# Reading an antibody interface with ribosomal protein bL12

An arginine on a helix of the target offered an antibody two things at once: a positive charge to pair with and a long side chain to lean against. That target was the large ribosomal subunit protein bL12 from Buchnera aphidicola subsp. Acyrthosiphon pisum. Every structure and binding effect we will consider was computed rather than measured.

The target sequence: MSITKEQILEAISEMSVMNVVDLITAMEEKFGVSASMSINSNNHNEKDLREEKTEFDIFLKVIGPNKVSVIKTVRSATGLGLKEAKDLVESAPTVLKENISKEDAESLKKTLEDVGAEIEIK

The starting antibody Fv: VH: QVQLVQSGAEVKKPGASVKVSCKAFGYTFTGHAIHWVRQAPGQGLEWVGWIAPLTSDVNYAQKFQGRVTMTRDTSISTAYMELSRLRSDDTAVYYCARENYDDFSLDIWGQGTMVTVSS VL: DIQMTQSPSSVSASVGDRVTIACRASESVEDVLNWYQQRPGKAPQLLIYAASNLQSGVPSRFSGSGSGTDFTLTINSLQPEDFATYYCQQGFSALVTFGGGTKLEIK

Predicted structure:
């Protein structure tokens, strides 16, 4: 008897918030890992407990008035060439960088917002 | 005042590795990318790769993929280039160069490090 | 890779001459084209950035022009210190490339 990913998700979706927290703790102990997400770090408590992210994406929503500065920043943060960074920025709205830590995502968001871009961390 | 100072000359045997250092003075190290460029005796300039200033992401010329590693230690304003599995045609002067943030030119160059690979 | 083709590979000229060096990219690099001077035994030095802008401290006898794929470095009224090797370089793509160089020799 095998349990699919979808069956696990359905079972968890029926659990109370406190039971999900207990499951996360048990999983961390069993697998020797940390989810690195705190339930109490989010002001939207119950809804946010279902988003156990340790990696984040930076999404460029709006380029803003300083396109050249946004391109330079994206280049500095991604290792792309100027051509590739320009093409990426001009394709906005778009993902700029994937699978980075929360700290790196917040830092990059601030840097891009300082030059006038609108950024979303997903 | 602004300058890049590289480690001294190295003599290596084929199959060994070399790690060249490049220490920055007189500017904010983390504000500028560092490129590595080499020049074999009597030959032109050949780009090796670069390290991005915000995230330390790297990009390497294809011929060096799998043999070169570029790193930096921002606490001592130093960039490094390590080249492994050396062969005689890696004999060259290796330069580090600072990228200008605004125009992407290589506006400051280190003095160069001679790496000689001989059996 | 964007290939950078420099011509001529060498040129012989006299003090006071005007010299023109060409650089052609295999695809557009917009204006992200830089020129470097390298004297024998020395590190390269930036002369021209963004196709046409003189680096600080570079004499006005140096000039650059072009955009896209075709670029030119011009030296008016050659001086003895100008006998060196010159390189173009594109910084537009992720993979940076240099031209093969032009050696400028005294006639």
């Amino acid at each position: 008897m095998s349990i699919t990913k979808e069956q696990i998700l359905e079972a968890i979706s029926e659990m109370s918030v406190m039971n999900v927290v207990d499951l996360i703790t048990a999983m961390e102990e069993k697998f020797g890992v940390s989810a690195s997400m705190s339930i109490n770090s989010n002001n939207h408590n119950e809804k946010d407990l279902r988003e156990e992210k340790t990696e984040f994406d930076i999404f460029l929503k709006v380029i803003g008035p300083n396109k050249v500065s946004v391109i330079k920043t994206v280049r500095s943060a991604t290792g792309l060439g100027l051509k590739e960074a320009k093409d990426l920025v001009e394709s906005a709205p778009t993902v700029l960088k994937e699978n980075i830590s929360k700290e790196d995502a917040e830092s990059l968001k601030k840097t891009l917002e300082d030059v006038g871009a609108e950024i979303e961390i997903k | 005042q602004v300058q890049l100072v590289q480690s001294g000359a190295e003599v290596k045997k084929p199959g060994a590795s070399v790690k060249v250092s490049c220490k920055a003075f007189g500017y904010t190290f983390t504000g500028h990318a560092i490129h590595w460029v080499r020049q074999a005796p009597g030959q032109g300039l050949e780009w090796v790769g670069w390290i991005a200033p915000l995230t330390s992401d790297v990009n390497y010329a294809q011929k060096f993929q799998g043999r070169v590693t570029m790193t930096r230690d921002t606490s001592i304003s130093t960039a490094y280039m390590e080249l492994s599995r050396l062969r005689s045609d890696d004999t060259a002067v290796y330069y580090c160069a600072r990228e200008n943030y605004d125009d992407f030119s290589l506006d400051i160059w280190g003095q160069g490090t001679m790496v000689t690979v001989s059996s | 890779d964007i290939q950078m083709t420099q011509s001529p590979s060498s040129v012989s000229a006299s003090v006071g001459d005007r010299v023109t060096i060409a650089c052609r990219a295999s695809e557009s690099v917009e204006d992200v084209l830089n020129w470097y001077q390298q004297r024998p035994g020395k590190a390269p030095q930036l002369l021209i950035y963004a196709a046409s802008n003189l680096q600080s401290g570079v004499p006005s006898r140096f000039s650059g022009s072009g955009s896209g794929t075709d670029f030119t470095l011009t030296i008016n009224s050659l001086q003895p210190e100008d006998f060196a090797t010159y390189y173009c370089q594109q910084g537009f793509s992720a993979l940076v490339t240099f031209g093969g160089g032009t050696k400028l020799e005294i006639k």

Numbering runs sequentially along each chain, without an antibody numbering scheme. Our arginine, target Arg75, formed a salt bridge with heavy-chain Glu99 and lay against heavy-chain Trp50 and Phe104. Nearby, CDR-H2 followed the target from Ser76 to Gly79, while light-chain Phe92 met target Leu82 and Lys83. Each variant was compared with the best design so far, which we will call the baseline.

## Heavy-chain Leu54Ile + Tyr101Val

With heavy-chain Leu54Ile + Tyr101Val, predicted affinity was higher. In CDR-H2, leucine had touched target Ser76 and Ala77, sharing a backbone hydrogen bond with the serine. Isoleucine lay instead against target Asp104, Ser107 and Leu108. In CDR-H3, valine only grazed target Lys72, where tyrosine had packed, and heavy-chain Asp102 lost its salt bridge to that lysine. The new helical contacts may have outweighed these losses. Both mutations entered the baseline.

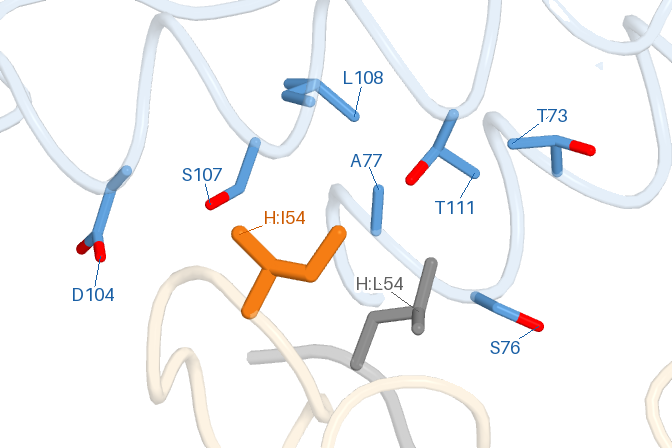
Heavy-chain Leu54Ile, with the old side chain gray, the new one orange, and target residues including Ser76, Ser107 and Leu108 blue. These views use one predicted model apiece and draw its polar contacts as dashes; a bond that most other predictions lack is treated as absent in the text.

## Heavy-chain Thr55Leu + Asn59His

Heavy-chain Thr55Leu + Asn59His, both in CDR-H2, was expected to reduce affinity. Threonine had hydrogen-bonded to the backbone of target Ala77. Leucine, having no hydroxyl, rested on target Lys97 and Asp104 instead, and heavy-chain Ile54 lost some packing. Histidine preserved asparagine's bond to the target Gly79 backbone, so suspicion fell on the leucine, though it was not tested alone.

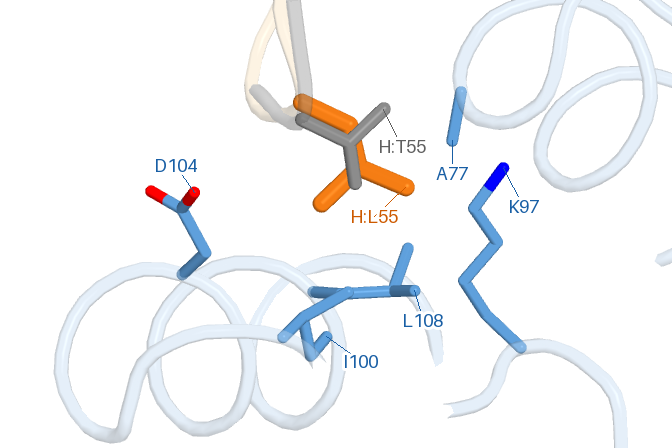
Heavy-chain Thr55Leu beside target Ala77, Lys97 and Asp104.

## Heavy-chain Thr55Leu + Glu99Trp

Heavy-chain Thr55Leu + Glu99Trp was predicted to be severely damaging. The complex could not be modelled reliably, so only the old contacts can guide us. The mutations removed both the hydroxyl that bonded to target Ala77 and the CDR-H3 charge that paired with target Arg75, plausibly a costly combination.

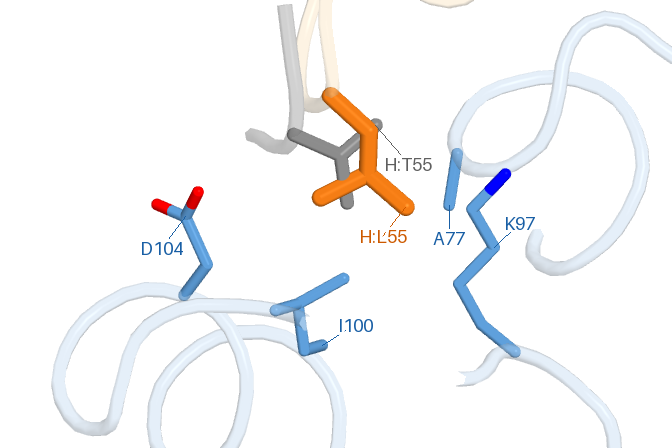
Heavy-chain Thr55Leu with target Ala77, Lys97 and Ile100.

## Heavy-chain Thr55Ile + Glu99Asn

Predicted affinity was lower for heavy-chain Thr55Ile + Glu99Asn. Isoleucine exchanged threonine's hydrogen bond for packing against target Ala77, Thr78, Lys97 and Leu108. Asparagine bonded to target Ser76, but the salt bridge to target Arg75 was gone. Apparently, broader packing did not repay the loss of the original polar pairings.

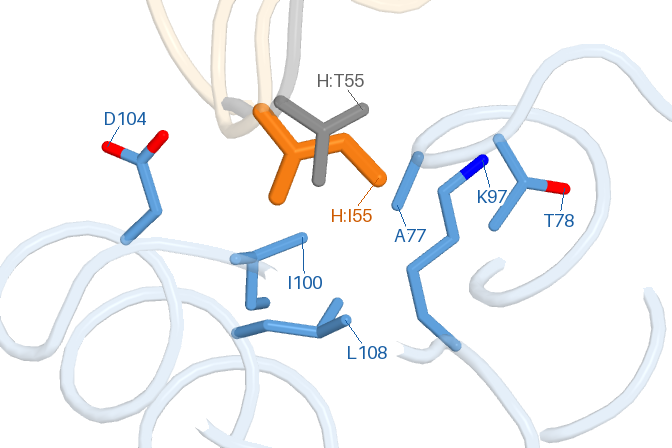
Heavy-chain Thr55Ile among target Ala77, Thr78, Lys97 and Leu108.

## Heavy-chain Ile54Leu + Asp102Pro

Heavy-chain Ile54Leu + Asp102Pro was expected to reduce affinity sharply. Leucine still reached target Ser107 and Leu108 but not Asp104, and proline kept the CDR-H3 backbone bond to target Lys72. Farther away, light-chain Phe92 lost its backbone bond to target Leu82, while heavy-chain Val5 and Phe25 met target Met18 and Val17. Such distant changes suggested a rearranged complex.

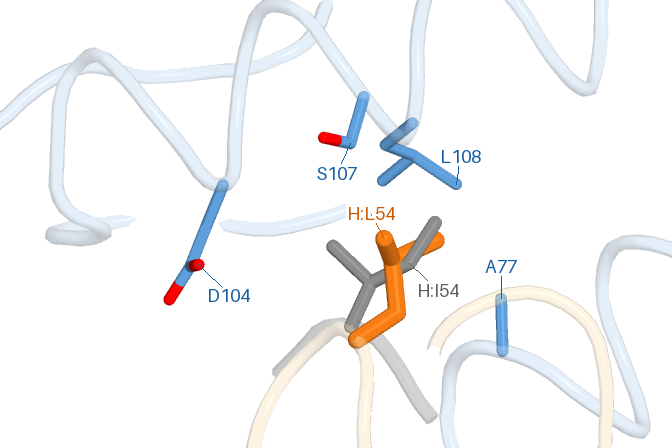
Heavy-chain Ile54Leu near target Ser107 and Leu108, with the old binder laid onto the new pose.

## Heavy-chain Asp57Thr + light-chain Val32Met

For heavy-chain Asp57Thr + light-chain Val32Met, predicted affinity was probably lower. In CDR-H2, threonine touched target Thr78 and replaced the salt bridge to target Lys97 with a hydrogen bond. In CDR-L1, methionine settled against target Leu82, which valine had only brushed, but heavy-chain Phe104 lost that same contact. The methionine may simply have displaced an existing partner.

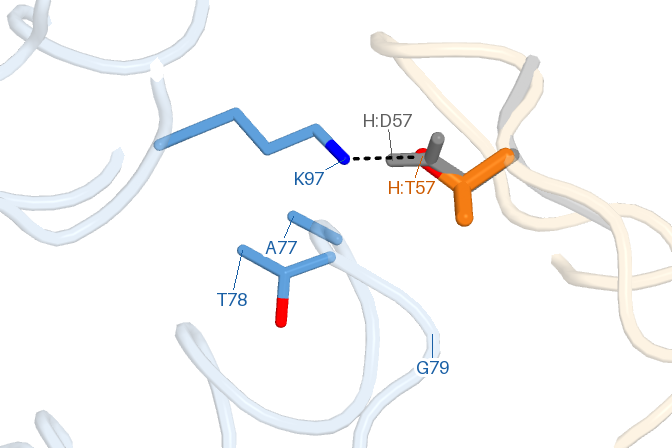
Heavy-chain Asp57Thr beside target Thr78 and Lys97.

## Heavy-chain Asp57Ser + Val58Thr

Heavy-chain Asp57Ser + Val58Thr was predicted to be damaging. Serine hydrogen-bonded to target Lys97 and the backbone of target Thr78, while heavy-chain position 58 made no lasting contact before or after. Again a neutral hydroxyl had replaced a carboxylate, suggesting that the lysine preferred a charged partner.

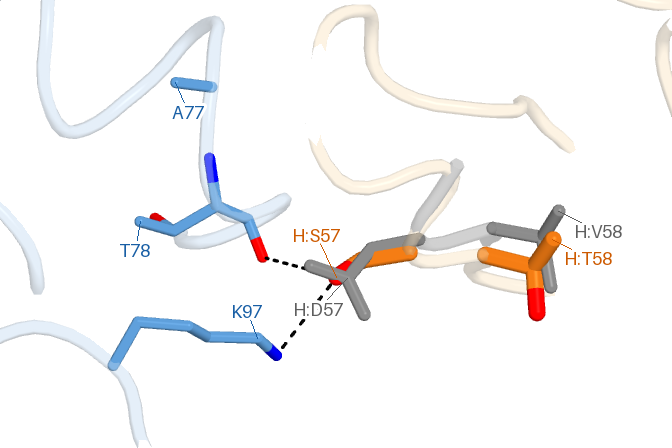
Heavy-chain Asp57Ser + Val58Thr with target Ala77, Thr78 and Lys97.

## Heavy-chain Thr55Asn + Phe104Tyr

Heavy-chain Thr55Asn + Phe104Tyr gave a much lower predicted affinity. Asparagine retained the bond to target Ala77. In CDR-H3, phenylalanine had spanned target Lys72, Arg75 and Leu82, but tyrosine lost the lysine. Heavy-chain Ile54 also left target Asp104, Ser107 and Leu108 for Ser76. Either mutation could have disturbed the fit, and keeping the hydrogen bond was not enough to protect it.

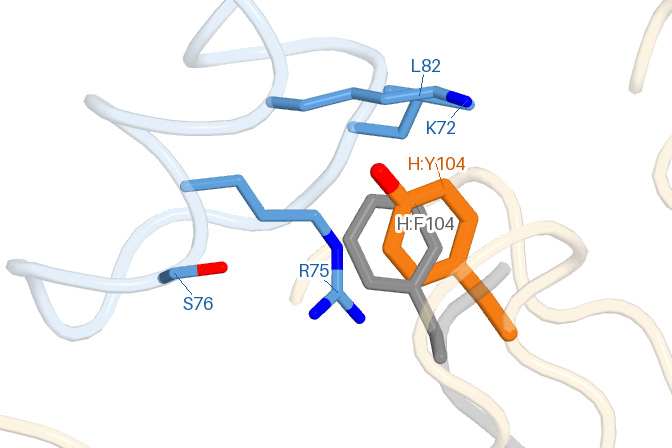
Heavy-chain Phe104Tyr among target Lys72, Arg75 and Leu82.

## Heavy-chain Thr55His + light-chain Ala94Val

Heavy-chain Thr55His + light-chain Ala94Val was expected to reduce affinity greatly. Threonine had bonded to target Ala77, and the CDR-L3 alanine had skimmed the target loop from Gly79 to Gly81. Both replacements were bulkier, but without a trustworthy model of the complex, crowding remained a guess.

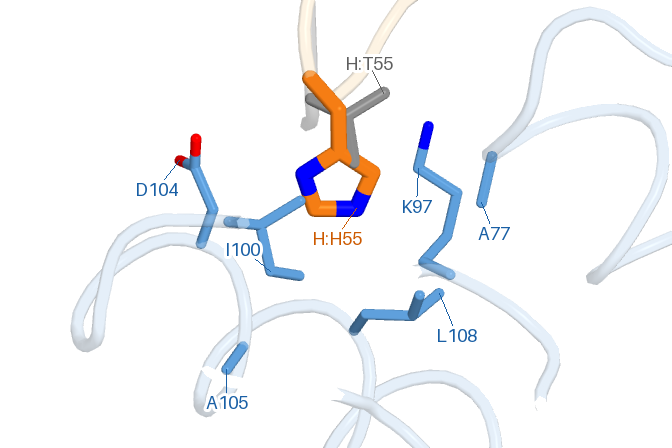
Heavy-chain Thr55His with target Ala77, Lys97 and Asp104.

## Heavy-chain Val101Ile + Phe104Leu

The CDR-H3 pair, heavy-chain Val101Ile + Phe104Leu, was predicted to be damaging. Isoleucine leaned on target Ser76, whereas valine had just reached target Lys72. Leucine held on to target Arg75 and Leu82 but lost phenylalanine's contact with the lysine. A flat, nonpolar ring may have suited this patch better.

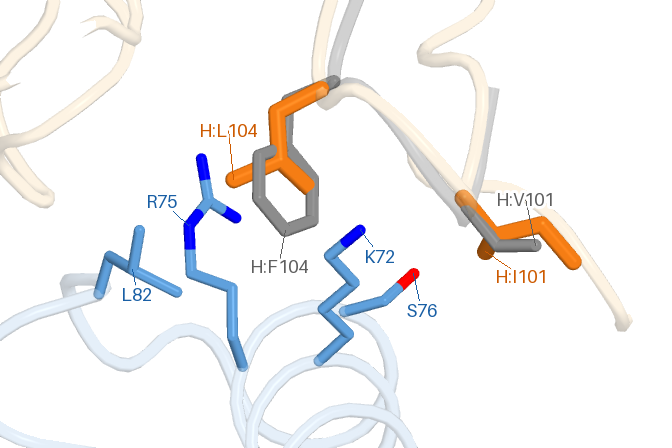
Heavy-chain Val101Ile + Phe104Leu with target Lys72, Arg75, Ser76 and Leu82.

## Heavy-chain Gly31Ile + light-chain Gly91Ser

Heavy-chain Gly31Ile + light-chain Gly91Ser was expected to enhance affinity. In CDR-H1, isoleucine brushed target Ser76, where glycine had made no stable contact. In CDR-L3, serine kept the backbone bond to target Arg75.

More happened elsewhere. Heavy-chain Ala52 and Asp57 gained packing on target Ala77 and Thr78, respectively, and target Asp104 traded its contact with heavy-chain Ile54 for a salt bridge to heavy-chain Arg72, in the framework. Replacing flexible glycines may have steadied the loops. Both mutations were carried forward.

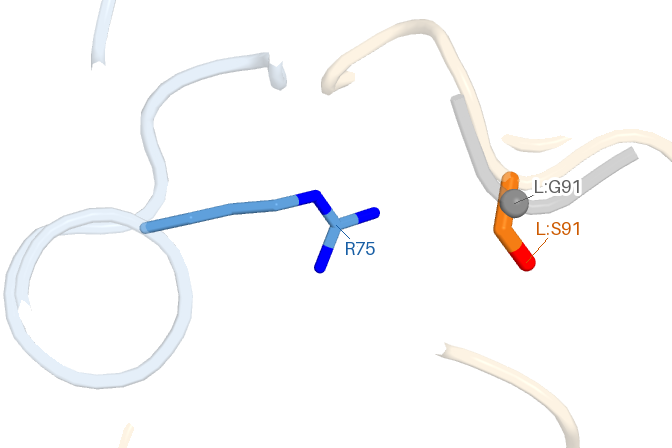
Light-chain Gly91Ser beside target Arg75.

## Heavy-chain Ile54Val + Val101Ile

Against this new baseline, heavy-chain Ile54Val + Val101Ile had lower predicted affinity. Heavy-chain Ile54 by now lay against target Ala77, Ser107, Leu108 and Thr111, and the shorter valine lost the last two. At heavy-chain position 101, isoleucine kept target Ser76 but lost Lys72. One carbon fewer or more seemed enough to alter the fit.

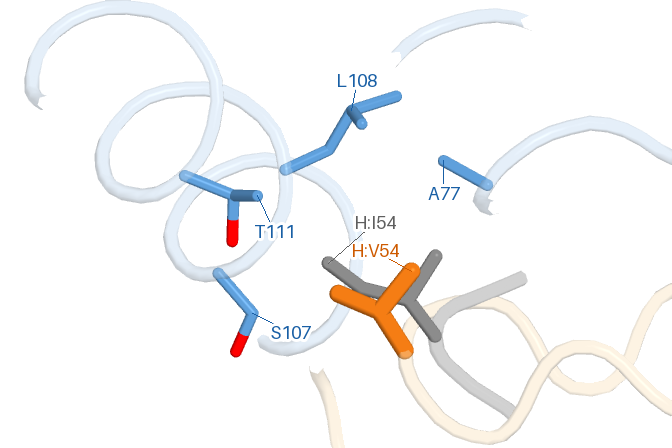
Heavy-chain Ile54Val facing target Ala77, Ser107, Leu108 and Thr111.

## Heavy-chain Asp57Phe + light-chain Ala94Val

Heavy-chain Asp57Phe + light-chain Ala94Val was predicted to be strongly damaging. Phenylalanine rested on target Lys97 and Ile100, giving up aspartate's salt bridge and its contact with target Thr78. Valine pressed against target Leu80 and Gly81, which alanine had hardly reached. The result again fitted a preference for charge opposite the lysine, although the valine may have contributed.

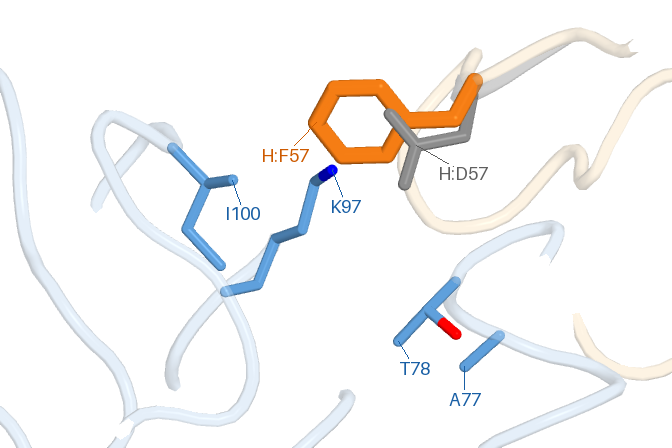
Heavy-chain Asp57Phe near target Thr78, Lys97 and Ile100.

## Heavy-chain Ile54Met + Thr55Asp

Predicted affinity was far lower with heavy-chain Ile54Met + Thr55Asp, and no dependable binding geometry emerged. The original pair had supplied packing around target Leu108 and the hydrogen bond to target Ala77. Methionine is more flexible than isoleucine, and a charged aspartate side chain cannot donate a hydrogen bond, so both interactions may have suffered.

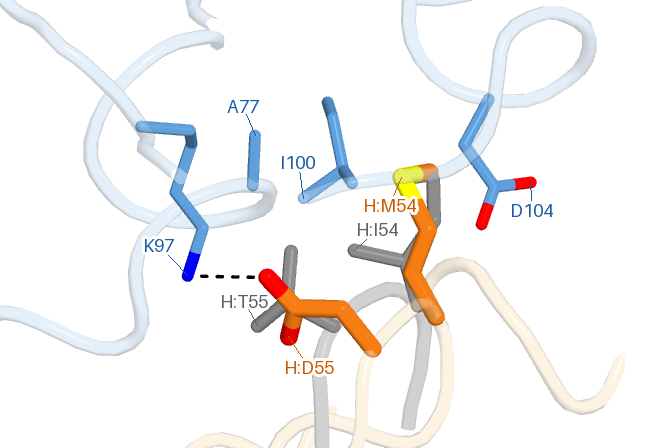
Heavy-chain Ile54Met + Thr55Asp near target Ala77, Lys97 and Asp104, with the old binder laid onto the new pose.

## Heavy-chain Thr30Ile + Asp103Thr

Heavy-chain Thr30Ile + Asp103Thr was predicted to be slightly advantageous. Neither original residue had touched the target consistently, and neither did the new CDR-H3 threonine. The CDR-H1 isoleucine made glancing contact with target Ser107 and Thr111, while its neighbour, heavy-chain Ile31, gained a backbone hydrogen bond to target Ser76. That bond may explain the small gain. Both mutations joined the baseline.

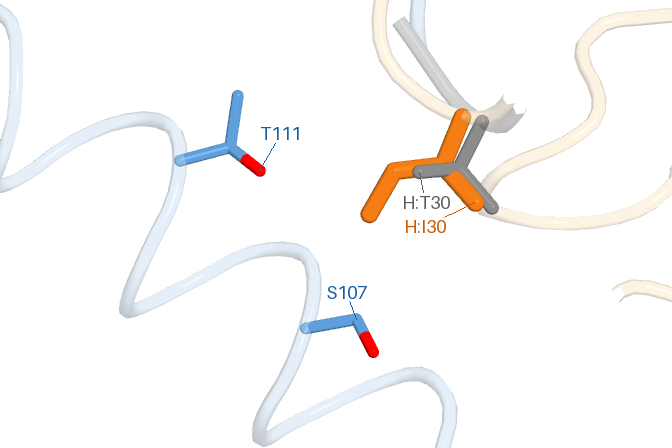
Heavy-chain Thr30Ile beside target Ser107 and Thr111.

## Heavy-chain Ile54Leu + Val101Tyr

Heavy-chain Ile54Leu + Val101Tyr, which restored two starting residues, was expected to reduce affinity substantially. Leucine kept target Ala77, Ser107 and Leu108 but missed Thr111. Tyrosine scarcely met target Lys72 and Ser76, where valine had nestled. Heavy-chain Ile31 also lost its bond to the serine. Although heavy-chain Asp102 regained its salt bridge to the lysine, the fit of the beta-branched pair appeared to matter more.

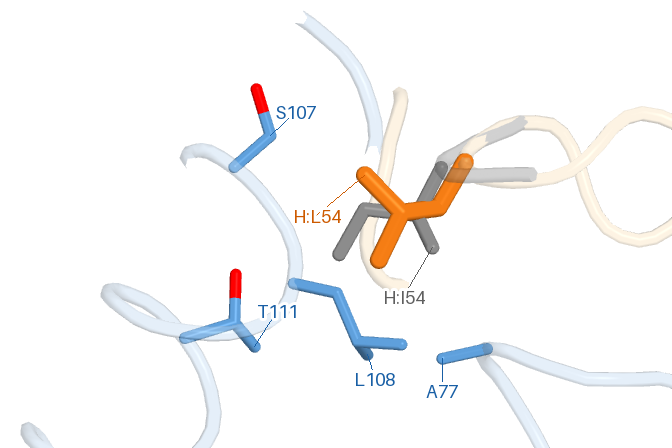
Heavy-chain Ile54Leu facing target Ala77, Ser107, Leu108 and Thr111.

## Heavy-chain Ile54Gln + Phe104Trp

With heavy-chain Ile54Gln + Phe104Trp, predicted affinity was lower. Glutamine still touched target Ala77 and Leu108, but hydrogen-bonded to target Ser107 and Thr111 in place of packing. Tryptophan kept phenylalanine's partners, while heavy-chain Ile31 and Trp50 lost their contacts with target Ser76. The new bonds perhaps failed to repay the cost of taking a polar amide out of water.

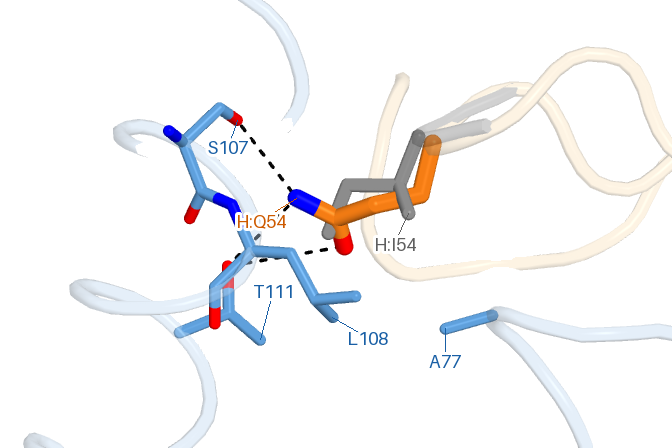
Heavy-chain Ile54Gln among target Ala77, Ser107, Leu108 and Thr111.

## What the predictions favored

The best design overall carried heavy-chain Thr30Ile + Gly31Ile + Leu54Ile + Tyr101Val + Asp103Thr and light-chain Gly91Ser. Its predicted affinity was far higher than that of the starting antibody.

Its sequence: VH: QVQLVQSGAEVKKPGASVKVSCKAFGYTFIIHAIHWVRQAPGQGLEWVGWIAPITSDVNYAQKFQGRVTMTRDTSISTAYMELSRLRSDDTAVYYCARENVDTFSLDIWGQGTMVTVSS VL: DIQMTQSPSSVSASVGDRVTIACRASESVEDVLNWYQQRPGKAPQLLIYAASNLQSGVPSRFSGSGSGTDFTLTINSLQPEDFATYYCQQSFSALVTFGGGTKLEIK

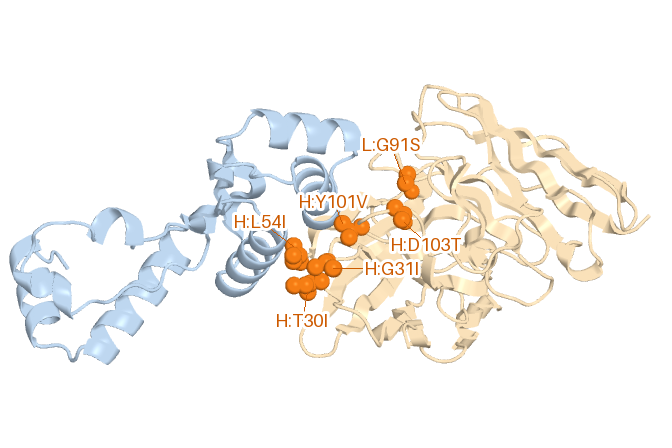
The whole final complex, with the target pale blue, the binder pale orange and side chains that differ from the start as orange spheres.

So what did this target want? Because the mutations came in pairs, each single-position preference remains an inference. Around target Arg75, the predictions favored an acid at heavy-chain 99 and phenylalanine at heavy-chain 104, reaching across to target Lys72 and Leu82. Light-chain Ser91 and Phe92 added backbone hydrogen bonds, and a compact valine at heavy-chain 101 fitted against target Lys72 and Ser76.

In heavy-chain CDR-H2, they favored isoleucine at 54, bridging target Ala77 and the helix bearing Leu108; threonine at 55, bonding to the target backbone; and aspartate at 57, opposite target Lys97. Heavy-chain Trp50 and Asn59 held target Gly79, and isoleucines at heavy-chain 30 and 31 appeared to suit the rim.

The predictions argued against removing the charge at heavy-chain 57 or 99, enlarging heavy-chain 55 or 101 or light-chain 94, and treating similar side chains as interchangeable at heavy-chain 54 or 104. Above all, they favored close-fitting nonpolar side chains that left the salt bridges to target Arg75 and Lys97 intact.